Nanobody design against dihydrofolate reductase FolM

The target is FolM, a dihydrofolate reductase from Enterobacterales. Its site combines a helical surface with the loops beside it.

Target sequence: MEHHNSAPVLITGGARRIGLALARSFLQRDIPVIIAYRSDYPALNELKSLGATCIQGDFSTHDGIYRFADRVRQAAPKLRAVIHNASAWLAESAEVPPEQIMAAMLQIHVYTPYLLNQLLEPCLLGQGRQAQILST

Starting nanobody: EVQLVESGGGLVQPGGSLRLSCTTSTSLSSIIAMGWYRQAPGKQRELVASIADSGLTNYADSMKGRFTISRDNARNTVFLEMNNLTTEDTAVYYCNALKLSPSGRIRVYWGQGTQVTVSS

In silico complex, binder last:
Amino acid sequence: MEHHNSAPVLITGGARRIGLALARSFLQRDIPVIIAYRSDYPALNELKSLGATCIQGDFSTHDGIYRFADRVRQAAPKLRAVIHNASAWLAESAEVPPEQIMAAMLQIHVYTPYLLNQLLEPCLLGQGRQAQILST
Amino acid sequence: EVQLVESGGGLVQPGGSLRLSCTTSTSLSSIIAMGWYRQAPGKQRELVASIADSGLTNYADSMKGRFTISRDNARNTVFLEMNNLTTEDTAVYYCNALKLSPSGRIRVYWGQGTQVTVSS
Repeated sequence: MEHHNSAPVLITGGARRIGLALARSFLQRDIPVIIAYRSDYPALNELKSLGATCIQGDFSTHDGIYRFADRVRQAAPKLRAVIHNASAWLAESAEVPPEQIMAAMLQIHVYTPYLLNQLLEPCLLGQGRQAQILST
Repeated sequence: EVQLVESGGGLVQPGGSLRLSCTTSTSLSSIIAMGWYRQAPGKQRELVASIADSGLTNYADSMKGRFTISRDNARNTVFLEMNNLTTEDTAVYYCNALKLSPSGRIRVYWGQGTQVTVSS
């Protein structure tokens, strides 16, 4: 008996705003959810009580991305989808010197979803999807 | 919170060299990028050099060929090698670090600075 219908959706940034709404929607439809989070957040307790699996991930560095992918693979041999919602708030980061902004944006918005897609592809179901939420 | 401690400043003659160090209170594996900035009296703070986790470096044009930024992840330390110093390099040198907060904001932490004085 195959159990791929029980394969979770991975949502990065899942304890905040759009990620939280997506996680609730999937859980209400009895679709298992893995939430990536950076640190504890009050909404995380709600998602846990709804049955979400919460895995801490620090995407500030490539090594942090590799370690997170390993934890996901250990928690879920199969994934239904990966939704990239983790972001850095450029508008509220005005104190960042302009010469360092590119490094931060590349790490969070380019390297993280790119590397996670590659590292987690072996876990995706044959028709699994990877998506990125873009905000401006 | 990230604490940054600069060291290695001092008085040096023109043509001389110095090595600045910046040690962080946290692992560099949690830091997106670090940099060195400087501020001379009456001037705006300006980039000297920056280095990202990927190893990507960025130097201000006026430091080209004279200054080198590097890091030692095992010691949580970033270095600035400064060569062929001139009196125009006299400034307070500040280290900074970029860390992603839990809310997704990029926080910038600055050291207190180390004085470099180039004088005969």

The target's helices contribute Glu99, Gln100, Ala103 and Ala104, and its loops contribute Arg38, Ser60, Thr61, Trp89, Val96 and Pro97. Numbering runs sequentially along each chain, without an antibody scheme. Every structure and binding outcome here comes from computation, not measurement.

1. The edit G104D falls in the binder's CDR3, where Gly104 makes a backbone-to-backbone hydrogen bond with target Trp89. Is predicted binding tighter, looser or the same? About the same. Aspartate keeps that bond and adds a salt bridge to target Arg38, but the cost of taking those charges out of water may cancel the benefit. The starting design stays.

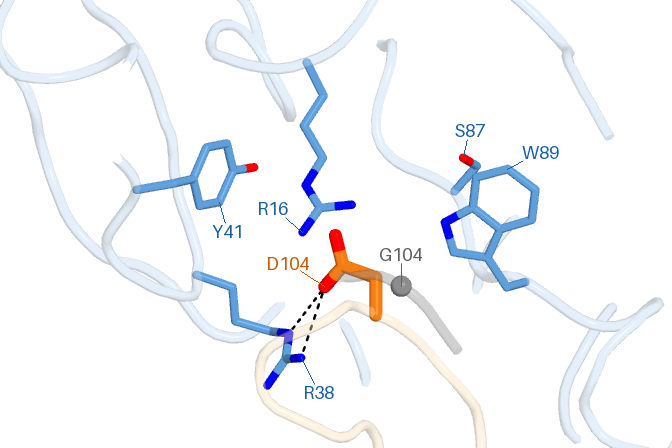
G104D near target Arg16, Arg38 and Trp89, with the old side chain gray, the new one orange and target residues blue. Only one of the repeated predictions is pictured each time, with dashes for its possible hydrogen bonds; some don't hold up in repeat predictions, and the text doesn't count them.

2. In CDR1, I32F replaces an isoleucine resting on target Ser60, Ala104 and Gln107, while G35Y replaces a glycine that grazes target Gln100. Does predicted binding go up, go down or stay flat? Far down. No reliable pose emerges, and the pair is dropped. Either aromatic ring could crowd the interface, and this design cannot separate their effects.

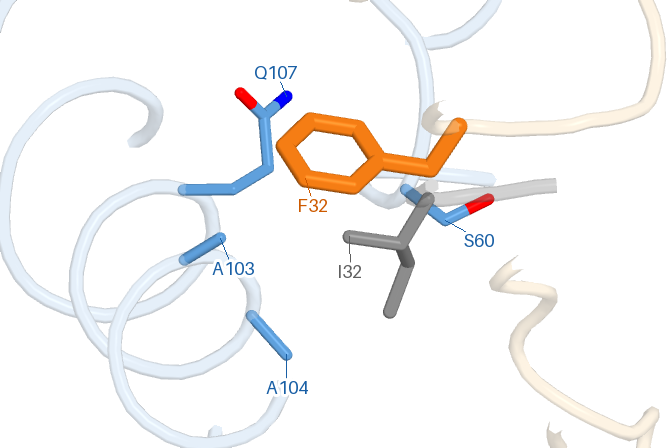
I32F with target Ser60, Ala103, Ala104 and Gln107.

3. S30R changes a CDR1 serine that brushes target Asp58, Ser60 and Thr61. Is the binder predicted to be weaker or stronger? Neither. Arginine only skims target Thr61 and forms no salt bridge with Asp58, which suggests a position at the rim of the interface. Serine stays.

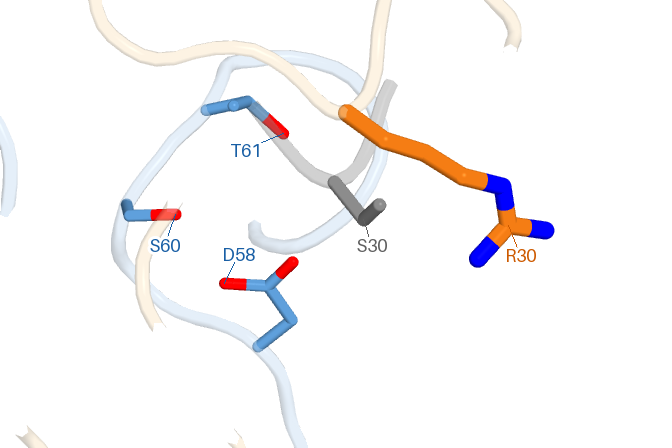
S30R beside target Asp58, Ser60 and Thr61.

4. S103G and G104I alter neighbours in CDR3. The Ser103 backbone hydrogen-bonds to target Arg16 and Trp89, and the Gly104 backbone to Trp89. Should we expect a boost in binding? No, expect a decline. The binder cannot be placed with confidence, and neither edit is kept. Added flexibility at one position or a branched side chain at the other may disturb the loop's shape.

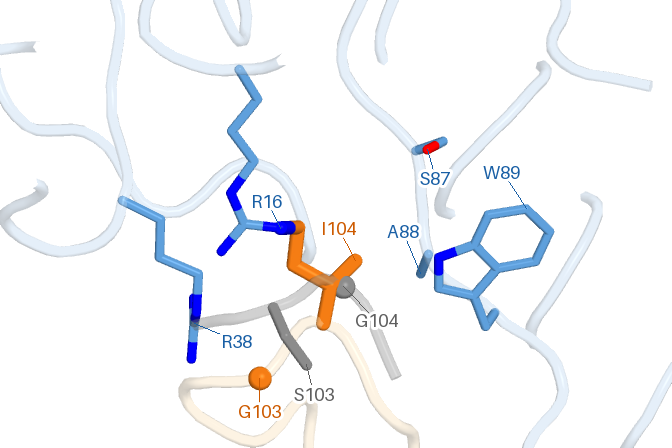
S103G and G104I with target Arg16, Arg38 and Trp89.

5. N96Y replaces a CDR3 asparagine that hydrogen-bonds to target Gln100. What is your verdict on modelled binding: tighter, looser or the same? Much looser, with no dependable pose. Tyrosine is probably too long to stand in for the short amide, so asparagine remains.

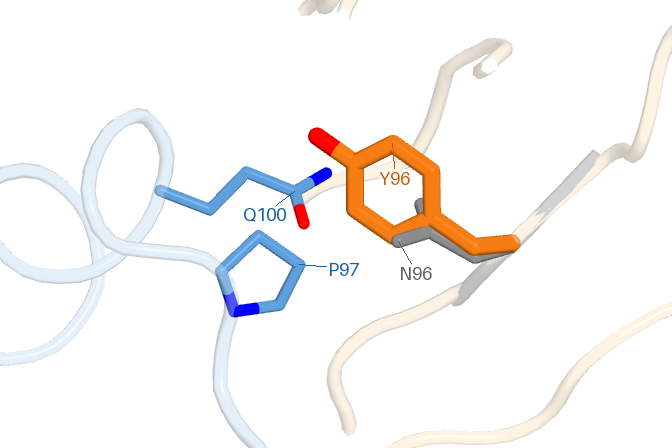
N96Y laid onto the earlier design's pose, with target Pro97 and Gln100.

6. G35V and G104D replace two binder glycines, the first lightly touching target Gln100 and the second bonded to the backbone of target Trp89. Up, down or flat for predicted binding? Sharply down. The pose is uncertain, and the pair is discarded. Since G104D alone changes little, suspicion falls on the valine, for which there may be no room.

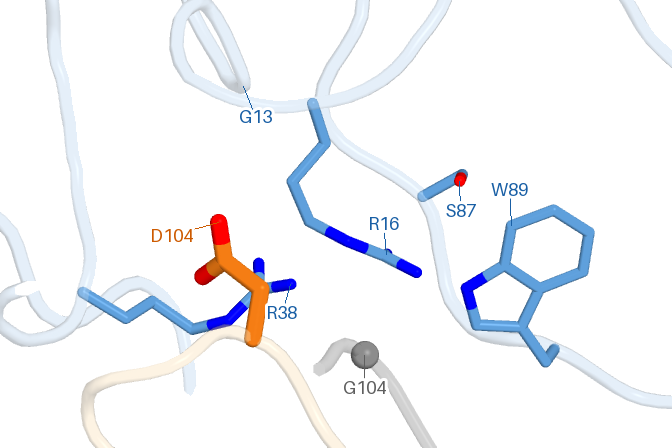
G104D laid onto the earlier design's pose, with target Arg16, Arg38 and Trp89.

7. A33D changes a CDR1 alanine in faint contact with target Ala103, and R105E reverses the charge of a CDR3 arginine that forms a salt bridge with target Glu92. Is modelled binding weaker or stronger? Stronger, and both edits enter the best design so far. Binder Asp33 lies against target Gln100, and binder Glu105 against target Trp89 and Ala91. Binder Ile106 trades its hydrogen bond to target Ser93 for one with the Trp89 backbone, while binder Ser29 and Ser101 lose hydrogen bonds. Closer backbone pairing may outweigh the losses, though neither edit can take the credit alone.

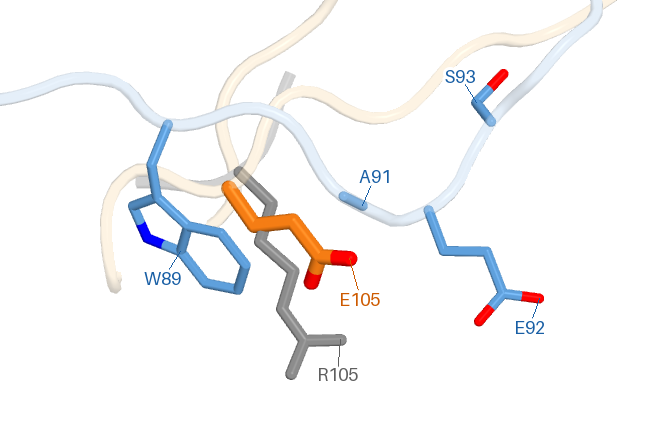
R105E with target Trp89, Ala91, Glu92 and Ser93.

8. D53N removes the charge from a CDR2 aspartate that now only grazes target Ser60 and Thr61. Is a boost in binding expected? No, expect essentially no change. Asparagine rests on target Thr61 and hydrogen-bonds to target Gln107 and the backbones of Ser60 and His62. These bonds may merely replace ones made with water. Aspartate is retained.

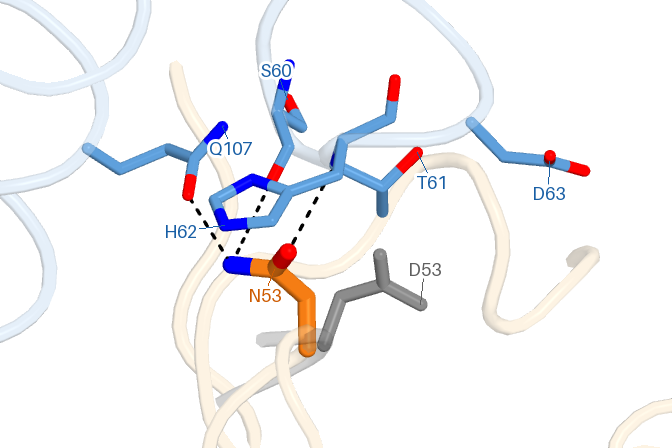
D53N with target Ser60, Thr61, His62 and Gln107.

9. G35P replaces the binder glycine next to target Gln100, and N58E replaces a CDR2 asparagine with no lasting target contact. Tighter, looser or the same in the prediction? Far looser. The binder takes a different pose, with its Glu58 against target Arg17 and Ile18, salt-bridged to the arginine, and its Pro35 making no consistent contact. Proline may distort its strand, but the cause is not isolated. Both edits are dropped.

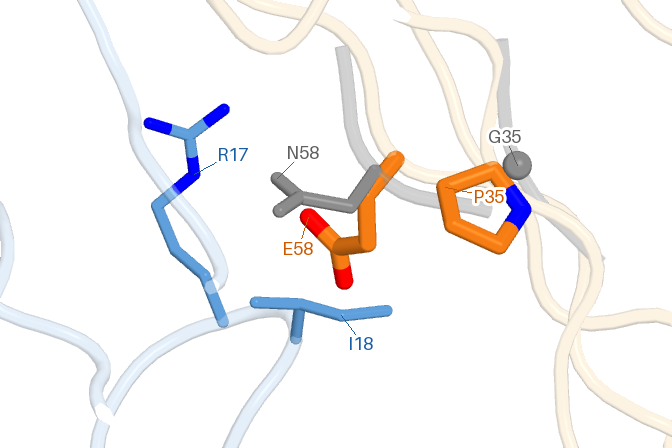
N58E and G35P with target Arg17 and Ile18, the earlier binder laid onto this design's pose.

10. G35T, by itself, puts threonine in place of the binder glycine that brushes target Gln100. Does computed binding rise, fall or hold level? It falls steeply, and no convincing pose is found. Even a modest side chain seems to be too much here, whether for the interface or for the nanobody's own packing. Glycine stays.

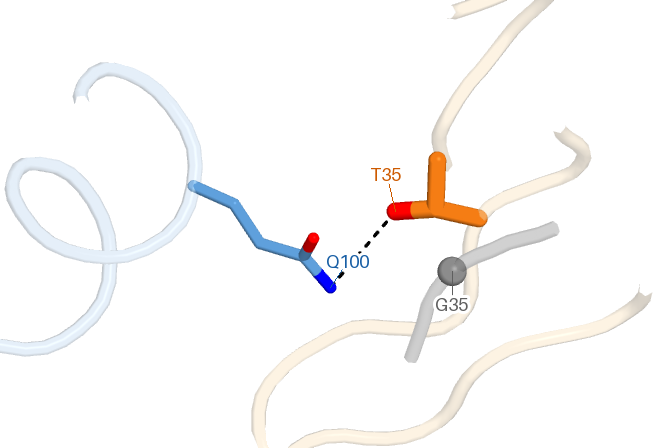
G35T beside target Gln100.

11. In CDR3, L98Y changes a leucine lying against target Gln100 and Ile101, and E105I changes the glutamate against target Trp89 and Ala91. Weaker or stronger, as predicted? Much weaker. The binder moves, setting its Tyr98 on target Leu22, Phe26 and Leu134, while its Ile105 makes only glancing contacts. Extra bulk or lost charge may spoil the original fit, and neither edit is carried forward.

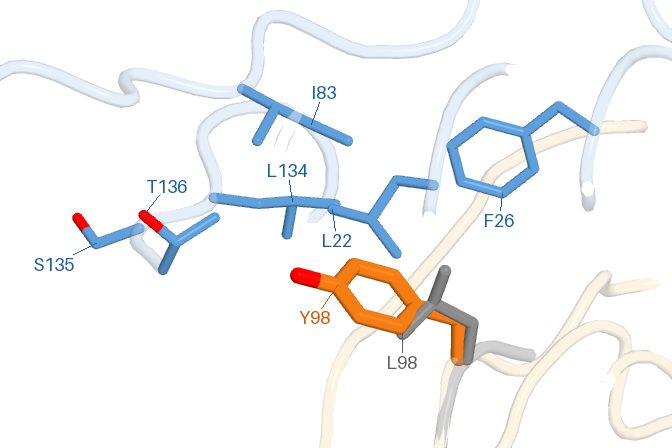
L98Y with target Leu22, Phe26 and Leu134, the earlier binder laid onto this design's pose.

12. S50D changes a CDR2 serine that sits against target Gln100, and G104A changes the binder glycine paired with the backbone of target Trp89. Should we expect these to boost binding? No, expect a large decline, with no trustworthy pose. A second acid near binder Asp33 might be costly, or alanine might strain the loop, although the earlier tolerance of G104D argues against a strict need for glycine. The pair is set aside.

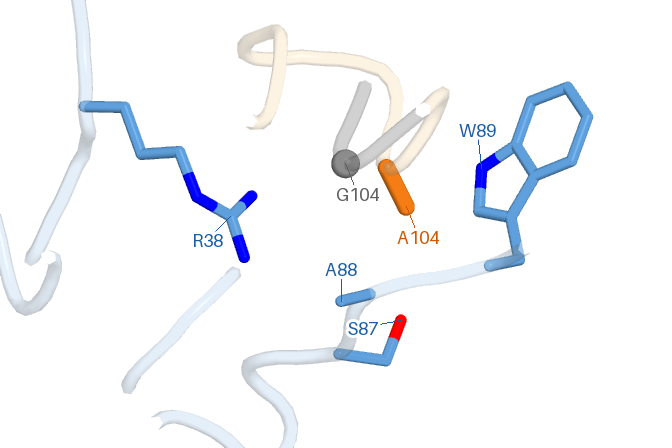
G104A laid onto the earlier design's pose, with target Arg38, Ala88 and Trp89.

13. I32V trims one carbon from the CDR1 isoleucine, which at this stage rests on target Ser60. Is the predicted grip tighter, looser or the same? Tighter, making this the best design so far. Valine meets both Ser60 and Ala104 of the target. Binder Asp33 also gains contact with target Ala103, and binder Leu98 and Ile106 with target Val96. The smaller side chain plausibly lets the surfaces settle closer together.

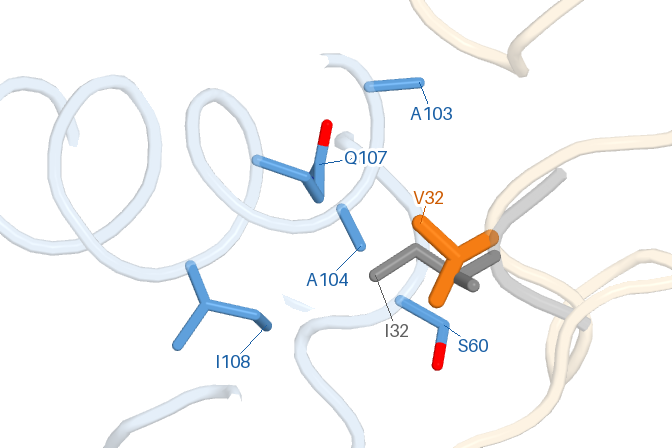
I32V with target Ser60, Ala103, Ala104 and Gln107.

14. E105D shortens the CDR3 glutamate that lies along target Trp89 and Ala91. Up, down or flat for modelled binding? Down. Aspartate still reaches Trp89 but misses Ala91, and binder Ile106 loses its contact with target Ala88. With the charge unchanged, reach is the likely difference, and glutamate is kept.

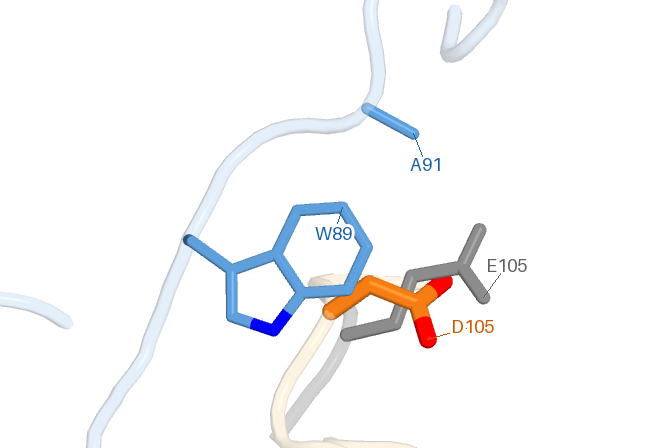
E105D with target Trp89 and Ala91.

15. G35N introduces a polar amide at the binder glycine that skims target Gln100. Is computed binding weaker or stronger? Far weaker, without a reliable pose, so the edit is dropped. Every design with a side chain here fares badly whatever its chemistry, which points to a lack of space.

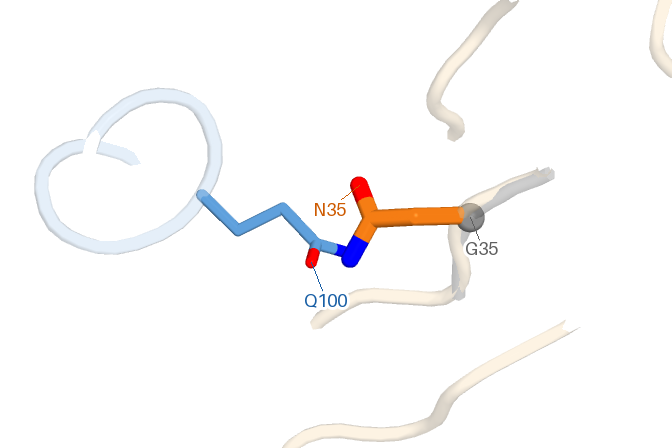
G35N laid onto the earlier design's pose, with target Gln100.

16. D53A cuts back the CDR2 aspartate, which now rests on target Thr61 and hydrogen-bonds to the backbone of target His62. Should we expect better binding? No, expect a steep decline. Alanine only brushes target Ser60 and Thr61, and distant contacts go too, including the bond from binder Ser103 to target Trp89. Since asparagine serves about as well as aspartate, hydrogen bonding probably matters more than charge here. Aspartate stays.

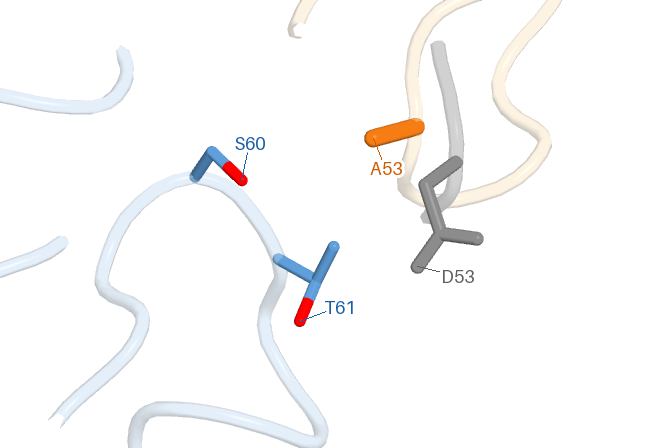
D53A with target Ser60 and Thr61, the earlier binder laid onto this design's pose.

The best design overall is design 13, which carries I32V, A33D and R105E. It is predicted to bind far better than the starting nanobody, and its interface is modelled with confidence.

Final sequence: EVQLVESGGGLVQPGGSLRLSCTTSTSLSSIVDMGWYRQAPGKQRELVASIADSGLTNYADSMKGRFTISRDNARNTVFLEMNNLTTEDTAVYYCNALKLSPSGEIRVYWGQGTQVTVSS

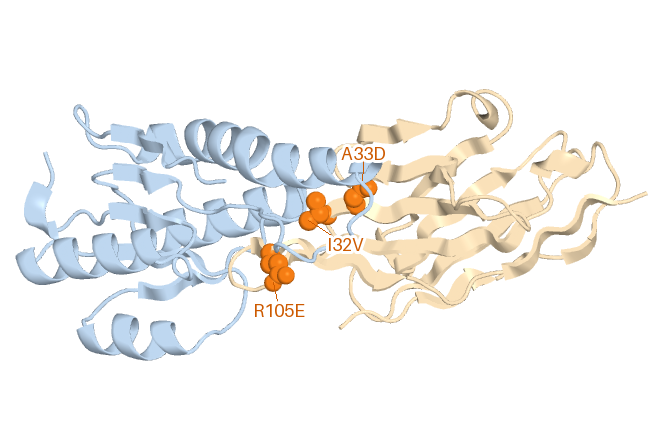
The final complex, with the target pale blue, the binder pale orange and the side chains that differ from the start as orange spheres.

So what does this target want? The predictions favor polar partners around target Gln100, supplied by binder Asp33, Tyr37 and Asn96, with glycine left at binder position 35. Alongside them, the nonpolar binder residues Leu98, Ile106, Val108 and Trp110 cover target Val96 and Pro97.

They also favor a CDR3 whose backbone hydrogen-bonds to target Arg38 and Trp89, with the reach of glutamate at binder position 105. Binder position 32 suits a compact nonpolar valine, and position 53 a hydrogen-bonding aspartate or asparagine facing target Thr61 and His62.

The predictions disfavor a side chain at binder position 35, a bulky ring at 96, alanine at 53 and a shorter acid at 105. An added salt bridge or hydrogen bond is no guarantee of a gain, and what they appear to reward is a close fit that preserves the existing pose.